Client: The target is an ABM domain-containing protein from Gammaproteobacteria: MGKESIQLVVDFDIHELDTFLSVAQACSDYVASNEAGTLNYDWYIAPDKKSGKLLETYENQQALETHLLGPVFTEIGPQFKKSIRWQAFQSFGELPPLFHELLGAIPNENWPTAAIKLRG

The starting nanobody, numbered sequentially along its chain, is: QVQLVESGGGLVQAGGSLRLSCAVSGRTFSDYSFGWFRQAPGKEREFVAGIYADGENTYVADSAKGRFTISRDNAKNSVYLQMDSLKPEDTALYYCAAFDSNSFFYIVLAPSYDYWGQGTQVTVSS

Folding the sequences together gives this model.
């Protein structure tokens, strides 16, 4: 049940670009080195550099929980401070209960079940 | 721009109850999420309970689940921590803290919080 991949699309506004880029890079460096279950973690910036999207893919619920409890959230992410403002989450796949405990106040739209998958 | 003043601490016997209040000054009370943290002598500050800006989503640390309840009153610009079944290990300086819900928002993490009160002492005697 918790073996299917989970994808997230996170929308945010950018208020201070240099801080955003520095902290986002630190998050990505940590994920690349330490989170084998995080399959994608890609930051996109709109052409005017005032908004962005973070695209995340986790191999399963446990991988997402590892990320939620790990240093990206507990140590690095708080350094964003006011350089960004989170707007909304879209998610694809069944979210673990921990997601709602930690992030449930942010507007989110969950699509828990794929009707057709390229690979099982 | 936001100031937090805690009150309601004091001395109480084990098994007793206290209600902490956090009076919040500033214009945008409803845009903020709040947390209660505590720090006992010689220990690190730890999360106790938090309430998101929507007023419905709360999170209580495992050590306090079933005993403590956090609430907010937007009309009074106040946050409350109801503490029941108090234990000696609950003895600590209790802090109210606030952060803008649309910044980094992990309610359990002290670095998420932009504004902090000075604290109110809770002492639970055995």
């Amino acid at each position: 049940m918790g073996k299917e991949s989970i994808q997230l699309v996170v929308d945010f506004d950018i208020h201070e670009l240099d801080t955003f880029l520095s902290v986002a890079q630190a998050c990505s460096d940590y994920v690349a080195s330490n989170e084998a279950g995080t399959l994608n973690y890609d930051w996109y910036i709109a052409p005017d550099k005032k908004s962005g999207k973070l695209l995340e893919t986790y191999e399963n619920q446990q991988a997402l929980e590892t990320h939620l409890l790990g240093p990206v959230f507990t140590e690095i992410g708080p350094q964003f401070k006011k350089s960004i403002r989170w707007q909304a989450f879209q998610s694809f796949g069944e979210l673990p209960p921990l997601f709602h405990e930690l992030l449930g106040a942010i507007p989110n739209e969950n699509w828990p079940t794929a009707a057709i998958k390229l690979r099982g | 721009q936001v100031q937090l003043v805690e009150s309601g601490g004091g001395l109480v016997q084990a098994g007793g109850s206290l209600r902490l209040s956090c009076a919040v000054s500033g214009r945008t009370f409803s845009d903020y999420s709040f947390g209660w943290f505590r720090q006992a002598p010689g220990k690190e500050r730890e999360f106790v309970a938090g309430i998101y800006a929507d007023g419905e989503n709360t999170y209580v640390a495992d050590s306090a689940k079933g005993r403590f309840t956090i609430s907010r009153d937007n009309a009074k610009n106040s946050v409350y921590l109801q503490m029941d079944s108090l234990k000696p290990e609950d003895t600590a300086l209790y802090y109210c803290a606030a952060f803008d819900s649309n910044s980094f928002f992990y309610i359990v993490l002290a670095p998420s919080y932009d504004y902090w009160g000075q604290g109110t002492q809770v002492t639970v005697s055995s």

Consultant: Every structure and binding outcome here is computed rather than measured.

Client: The first candidate makes S103Y, F105W, Y106R and S112D in the binder's CDR3. How does it fare?

Consultant: It ranks lower than the starting design. Originally, binder Y106 hydrogen-bonds to the backbone of target L68 and nestles among its L68, F73, L102 and L103, while binder F105 meets target I106. Arginine plausibly suits that greasy patch poorly, but the candidate cannot be placed reliably, and any of the substitutions could be responsible.

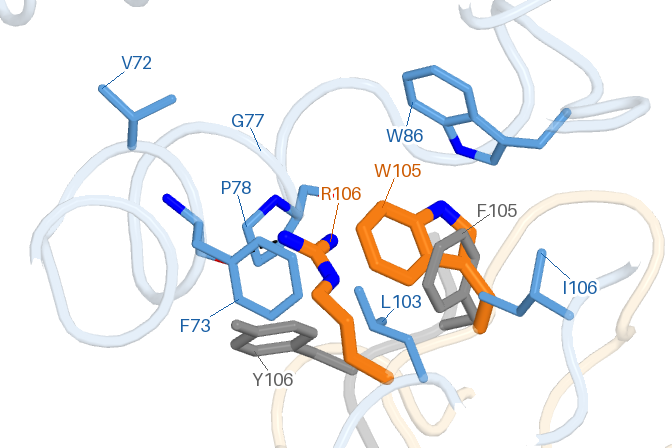
Binder Y106R and F105W near target F73, W86, L103 and I106, with old side chains gray, new ones orange and target residues blue. Dashes in these pictures mark polar contacts in a single prediction; the text goes by what most predictions agree on, which may be fewer bonds.

Client: What about D54N in CDR2, with F105M and Y106F?

Consultant: Predicted binding is reduced. Phenylalanine keeps the ring at binder 106 but lacks the hydroxyl that can bond to the target backbone, and methionine removes the ring at 105. Either might matter, though the new contacts are uncertain.

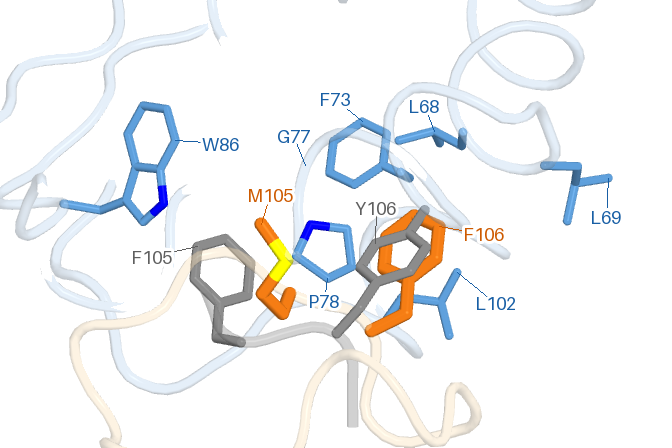
Binder Y106F and F105M near target L68, F73, W86 and L102.

Client: And Y106F alongside D54K, N102K and L109I?

Consultant: This ranks lower too, with no dependable placement. Binder N102 hydrogen-bonds to target R85 and the W86 backbone, so lysine could bring like charges together. The tyrosine hydroxyl is also missing again, and binder L109, which rests on target T74, changes shape.

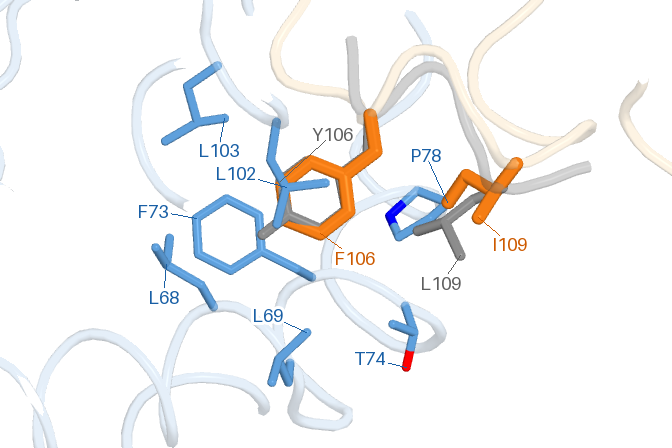
Binder Y106F and L109I near target L68, F73, T74 and L102.

Client: What does D54M do alone?

Consultant: The ranking is essentially unchanged, so the starting design remains the incumbent. Binder D54 has no lasting target contact to lose, which may explain the tolerance, although the candidate's own position is uncertain.

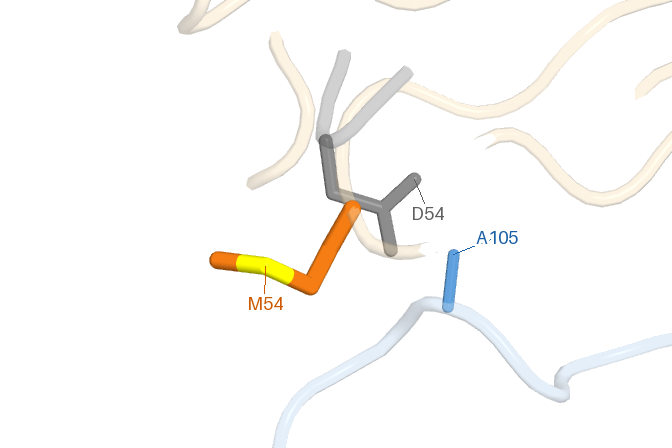
Binder D54M near target A105.

Client: Suppose we combine D54Y, Y59T and N102Q?

Consultant: Predicted binding stays about level, and none is kept. Binder Y59 only grazes target E101, and glutamine preserves the amide that N102 offers target R85. Little may be lost, but the model is too unsure to confirm that.

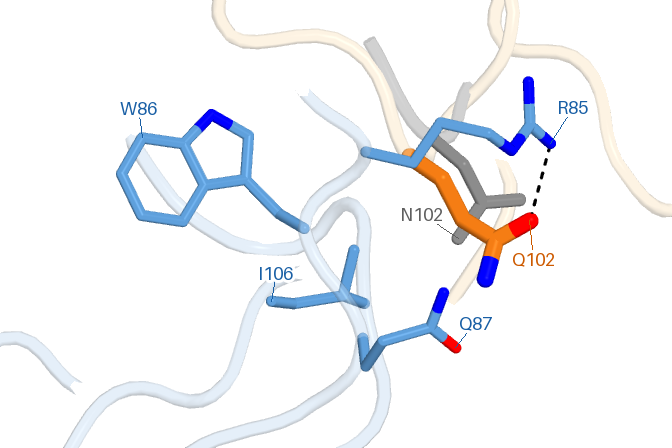
Binder N102Q near target R85, W86 and Q87.

Client: How about D54N and E56V in CDR2, with V108H and L109V in CDR3?

Consultant: Predicted binding is improved, making this the incumbent. Binder N54 now brushes target A105, and H108 brushes target L102. Binder V109 retains the leucine's contact with target T74, while position 56 still has no steady partner. Shedding two negative charges may help, but these light contacts single out no cause.

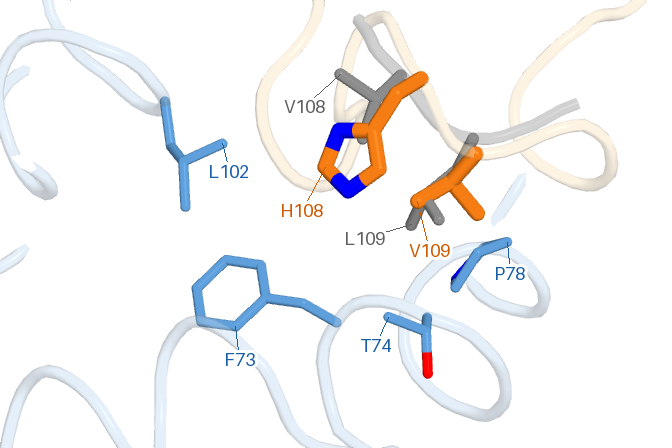
Binder L109V and V108H near target F73, T74, P78 and L102.

Client: From that design, what happens with F104G?

Consultant: The candidate ranks lower. Binder F104 lies against F73 and G77 in a target helix, where glycine's lack of a side chain lets a ring come close. Removing that ring probably sacrifices nonpolar contact and may loosen the loop; no clear binding position emerges.

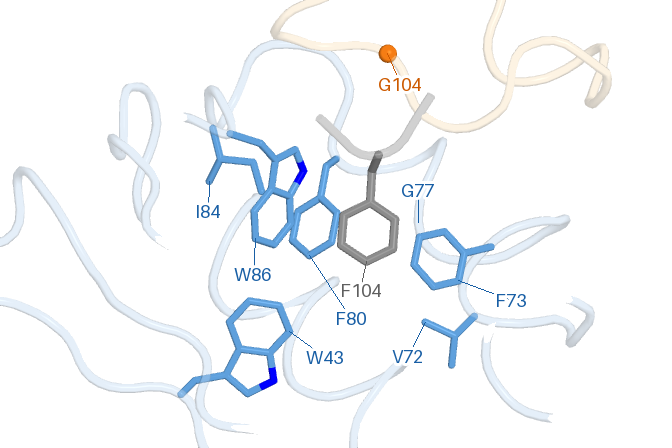
Binder F104G, laid onto the earlier design's pose, near target F73, G77 and W86.

Client: What of Y59I, D100W and Y106W?

Consultant: They reduce predicted binding, and the nanobody shifts. Binder D100 gives up its salt bridge to target R85, with W100 lying against target H15, K82 and R85 instead. Binder W106 leaves the tyrosine's site for target F73, G77, P78 and W86, bonding to the backbone of F73 rather than L68.

Binder F104 loses its hold on target F73 and G77, and binder Y52 loses its bond to the target L102 backbone. Binder F105 gains contacts and I59 touches only lightly. The new arrangement apparently fails to repay the losses.

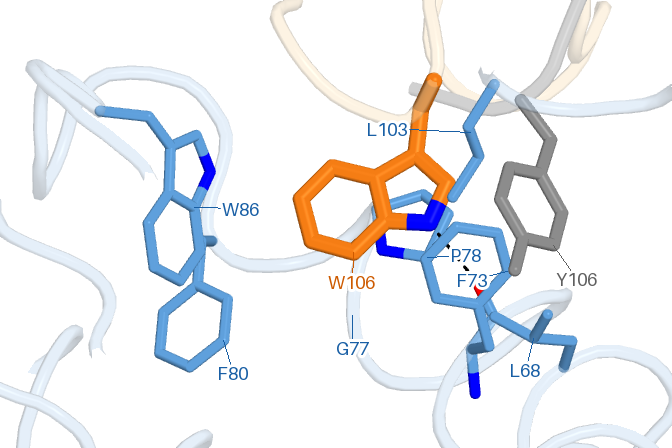
Binder Y106W near target L68, F73, G77, P78 and W86.

Client: And Y59D, D100G, F104Y and Y106S together?

Consultant: That ranks far lower. Glycine cannot form the salt bridge to target R85, serine is too small to cover the tyrosine's patch, and binder 104 gains a hydroxyl in largely nonpolar surroundings. These are only suspects, since the complex is poorly defined.

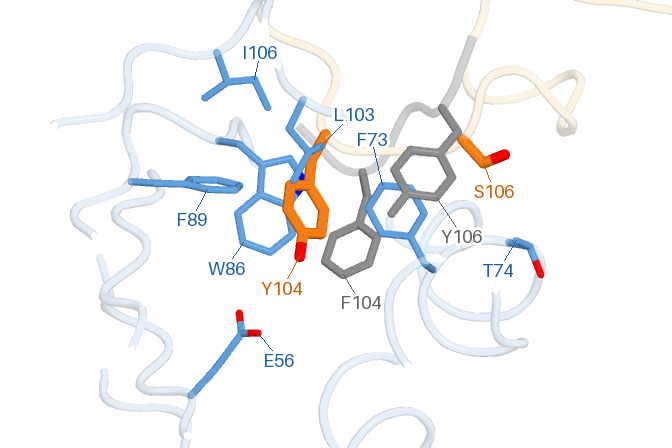
Binder F104Y and Y106S near target F73, T74, W86 and L103.

Client: How does the model treat Y59F, S103D, F104L and Y106N?

Consultant: Predicted binding is greatly reduced, with no trustworthy arrangement. The binder loses both rings that meet target F73, and gains a charge beside target W86. The loop plausibly becomes too polar for this surface.

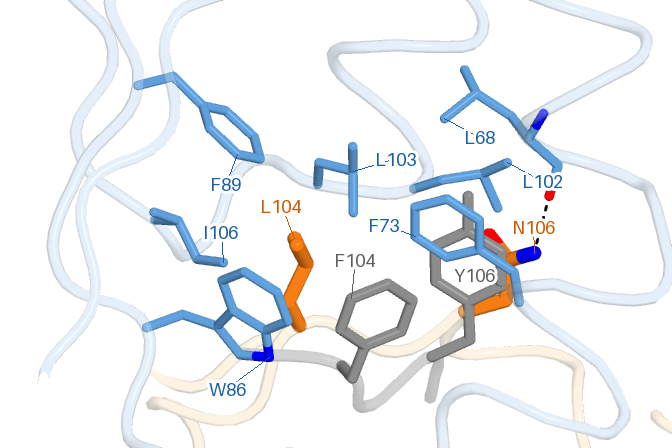
Binder F104L and Y106N near target L68, F73, W86 and L102.

Client: What about N102Q with A110E and S112N?

Consultant: It ranks higher and becomes the incumbent. In the preceding incumbent, binder N102 merely leans on target R85. Q102 hydrogen-bonds to R85 and the W86 backbone, recovering bonds seen in the starting design. Binder N112 sits more fully against target P78, F105 picks up target F73, and E110 has no steady partner. Glutamine's reach may help, but its earlier appearance in another combination brought no gain, so the credit stays with the set.

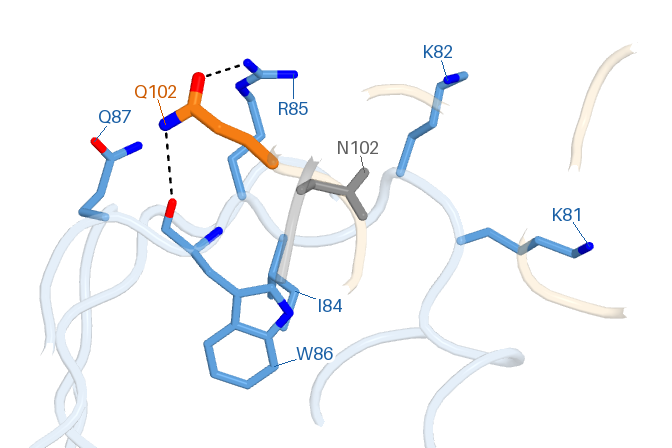
Binder N102Q near target R85, W86 and Q87.

Client: And I107V by itself?

Consultant: Predicted binding is improved, so it is carried forward. Neither side chain steadily contacts the target. Elsewhere, binder S103 regains a backbone hydrogen bond to target W86, and N54 settles against target A105. The smaller residue may help CDR3 seat itself.

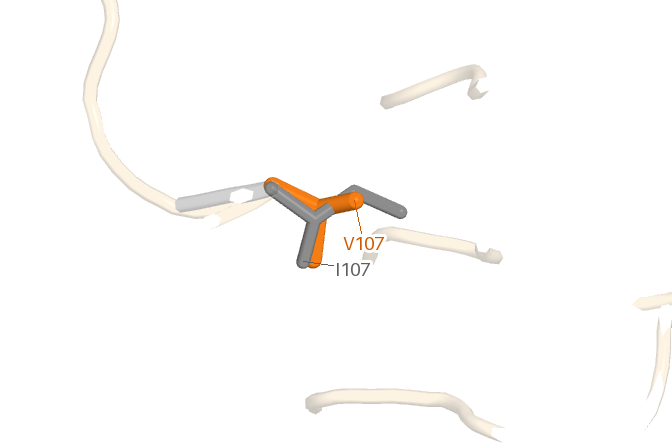
Binder I107V, with no target residue close enough to draw.

Client: What follows from Y106W, V109E and P111H?

Consultant: A far lower rank, and an unresolved placement. Binder P111 normally rests on target P78 and makes a backbone bond to K81, and histidine removes its rigid ring. Glutamate puts a charge where valine meets target T74, while tryptophan may fit the tyrosine's site poorly.

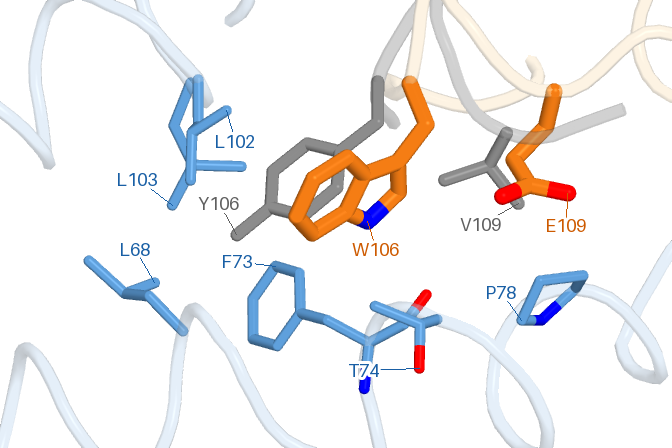
Binder Y106W and V109E near target L68, F73, T74 and P78.

Client: What does S33N in CDR1 do?

Consultant: It ranks higher and takes over as the incumbent. Neither residue has a steady target contact, and binder N54 loses its contact with target A105, so the contacts do not explain the gain.

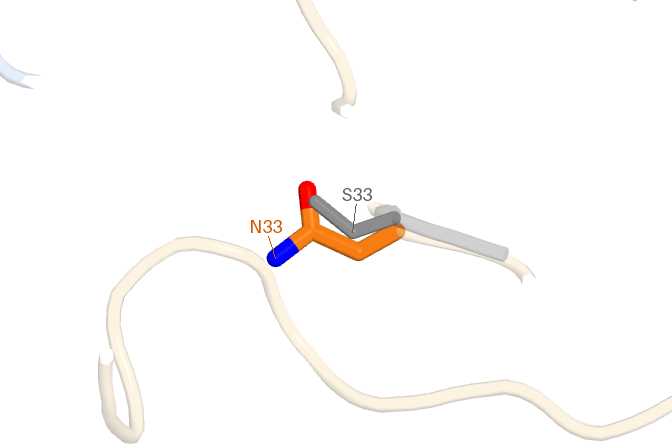
Binder S33N, with no target residue close enough to draw.

Client: And Y52L, N57W and Y106I?

Consultant: Predicted binding is sharply reduced. Binder Y52 and N57 both lie against target A105, and one shrinks while the other grows considerably. Isoleucine at 106 supplies neither ring nor hydroxyl. Without a credible complex, these effects cannot be separated.

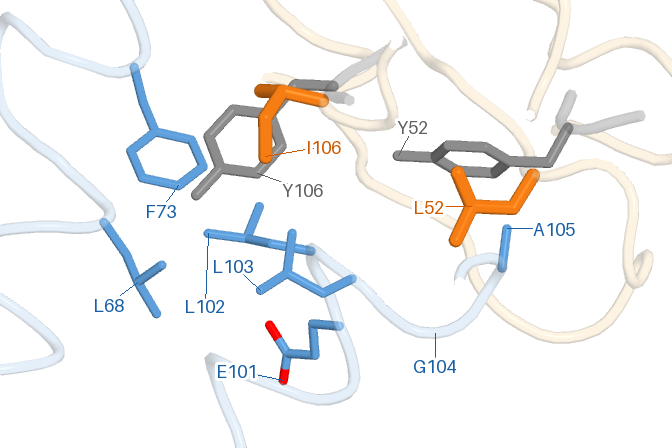
Binder Y106I and Y52L near target L68, F73, L102 and A105.

Client: Which design is best overall?

Consultant: The incumbent carrying S33N, D54N, E56V, N102Q, I107V, V108H, L109V, A110E and S112N. It ranks far higher than the start, with a confidently modelled interface.

Its sequence is: QVQLVESGGGLVQAGGSLRLSCAVSGRTFSDYNFGWFRQAPGKEREFVAGIYANGVNTYVADSAKGRFTISRDNAKNSVYLQMDSLKPEDTALYYCAAFDSQSFFYVHVEPNYDYWGQGTQVTVSS

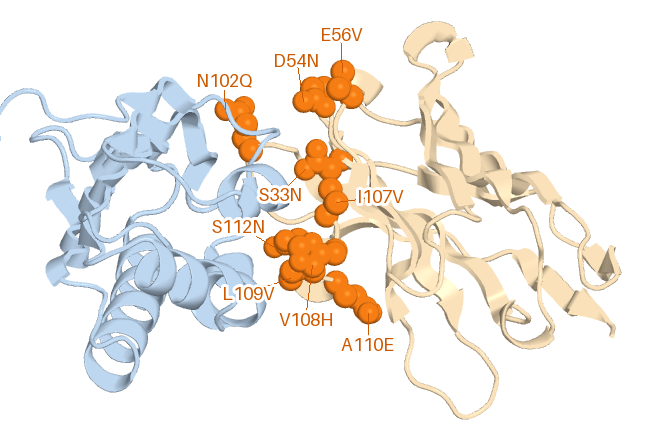
The whole final complex, with the target pale blue, the binder pale orange and side chains that differ from the start as orange spheres.

Client: What does this target want from a binder?

Consultant: The predictions favor an aromatic CDR3 core. Binder F104 covers target F73, G77, P78 and W86; F105 reaches F73, W86, F89, L103 and I106; and Y106 meets F73, L102 and L103 while bonding to the L68 backbone.

Around that core, they favor acidic binder D100 and D114 opposite target R85 and K81, and an amide at 102, with binder Q102 and S103 bonding to the strand at target W86. Compact binder V109, P111 and N112 suit target T74 and P78. In CDR2, Y52 and N57 meet target A105, and Y59 meets E101 and L102.

They argue against removing the F104 ring or replacing Y106. Every candidate lacking that tyrosine ranks lower, though always with other substitutions present. The modelled gains come with the aromatic core intact and the residues around it adjusted, including some with no steady target contact.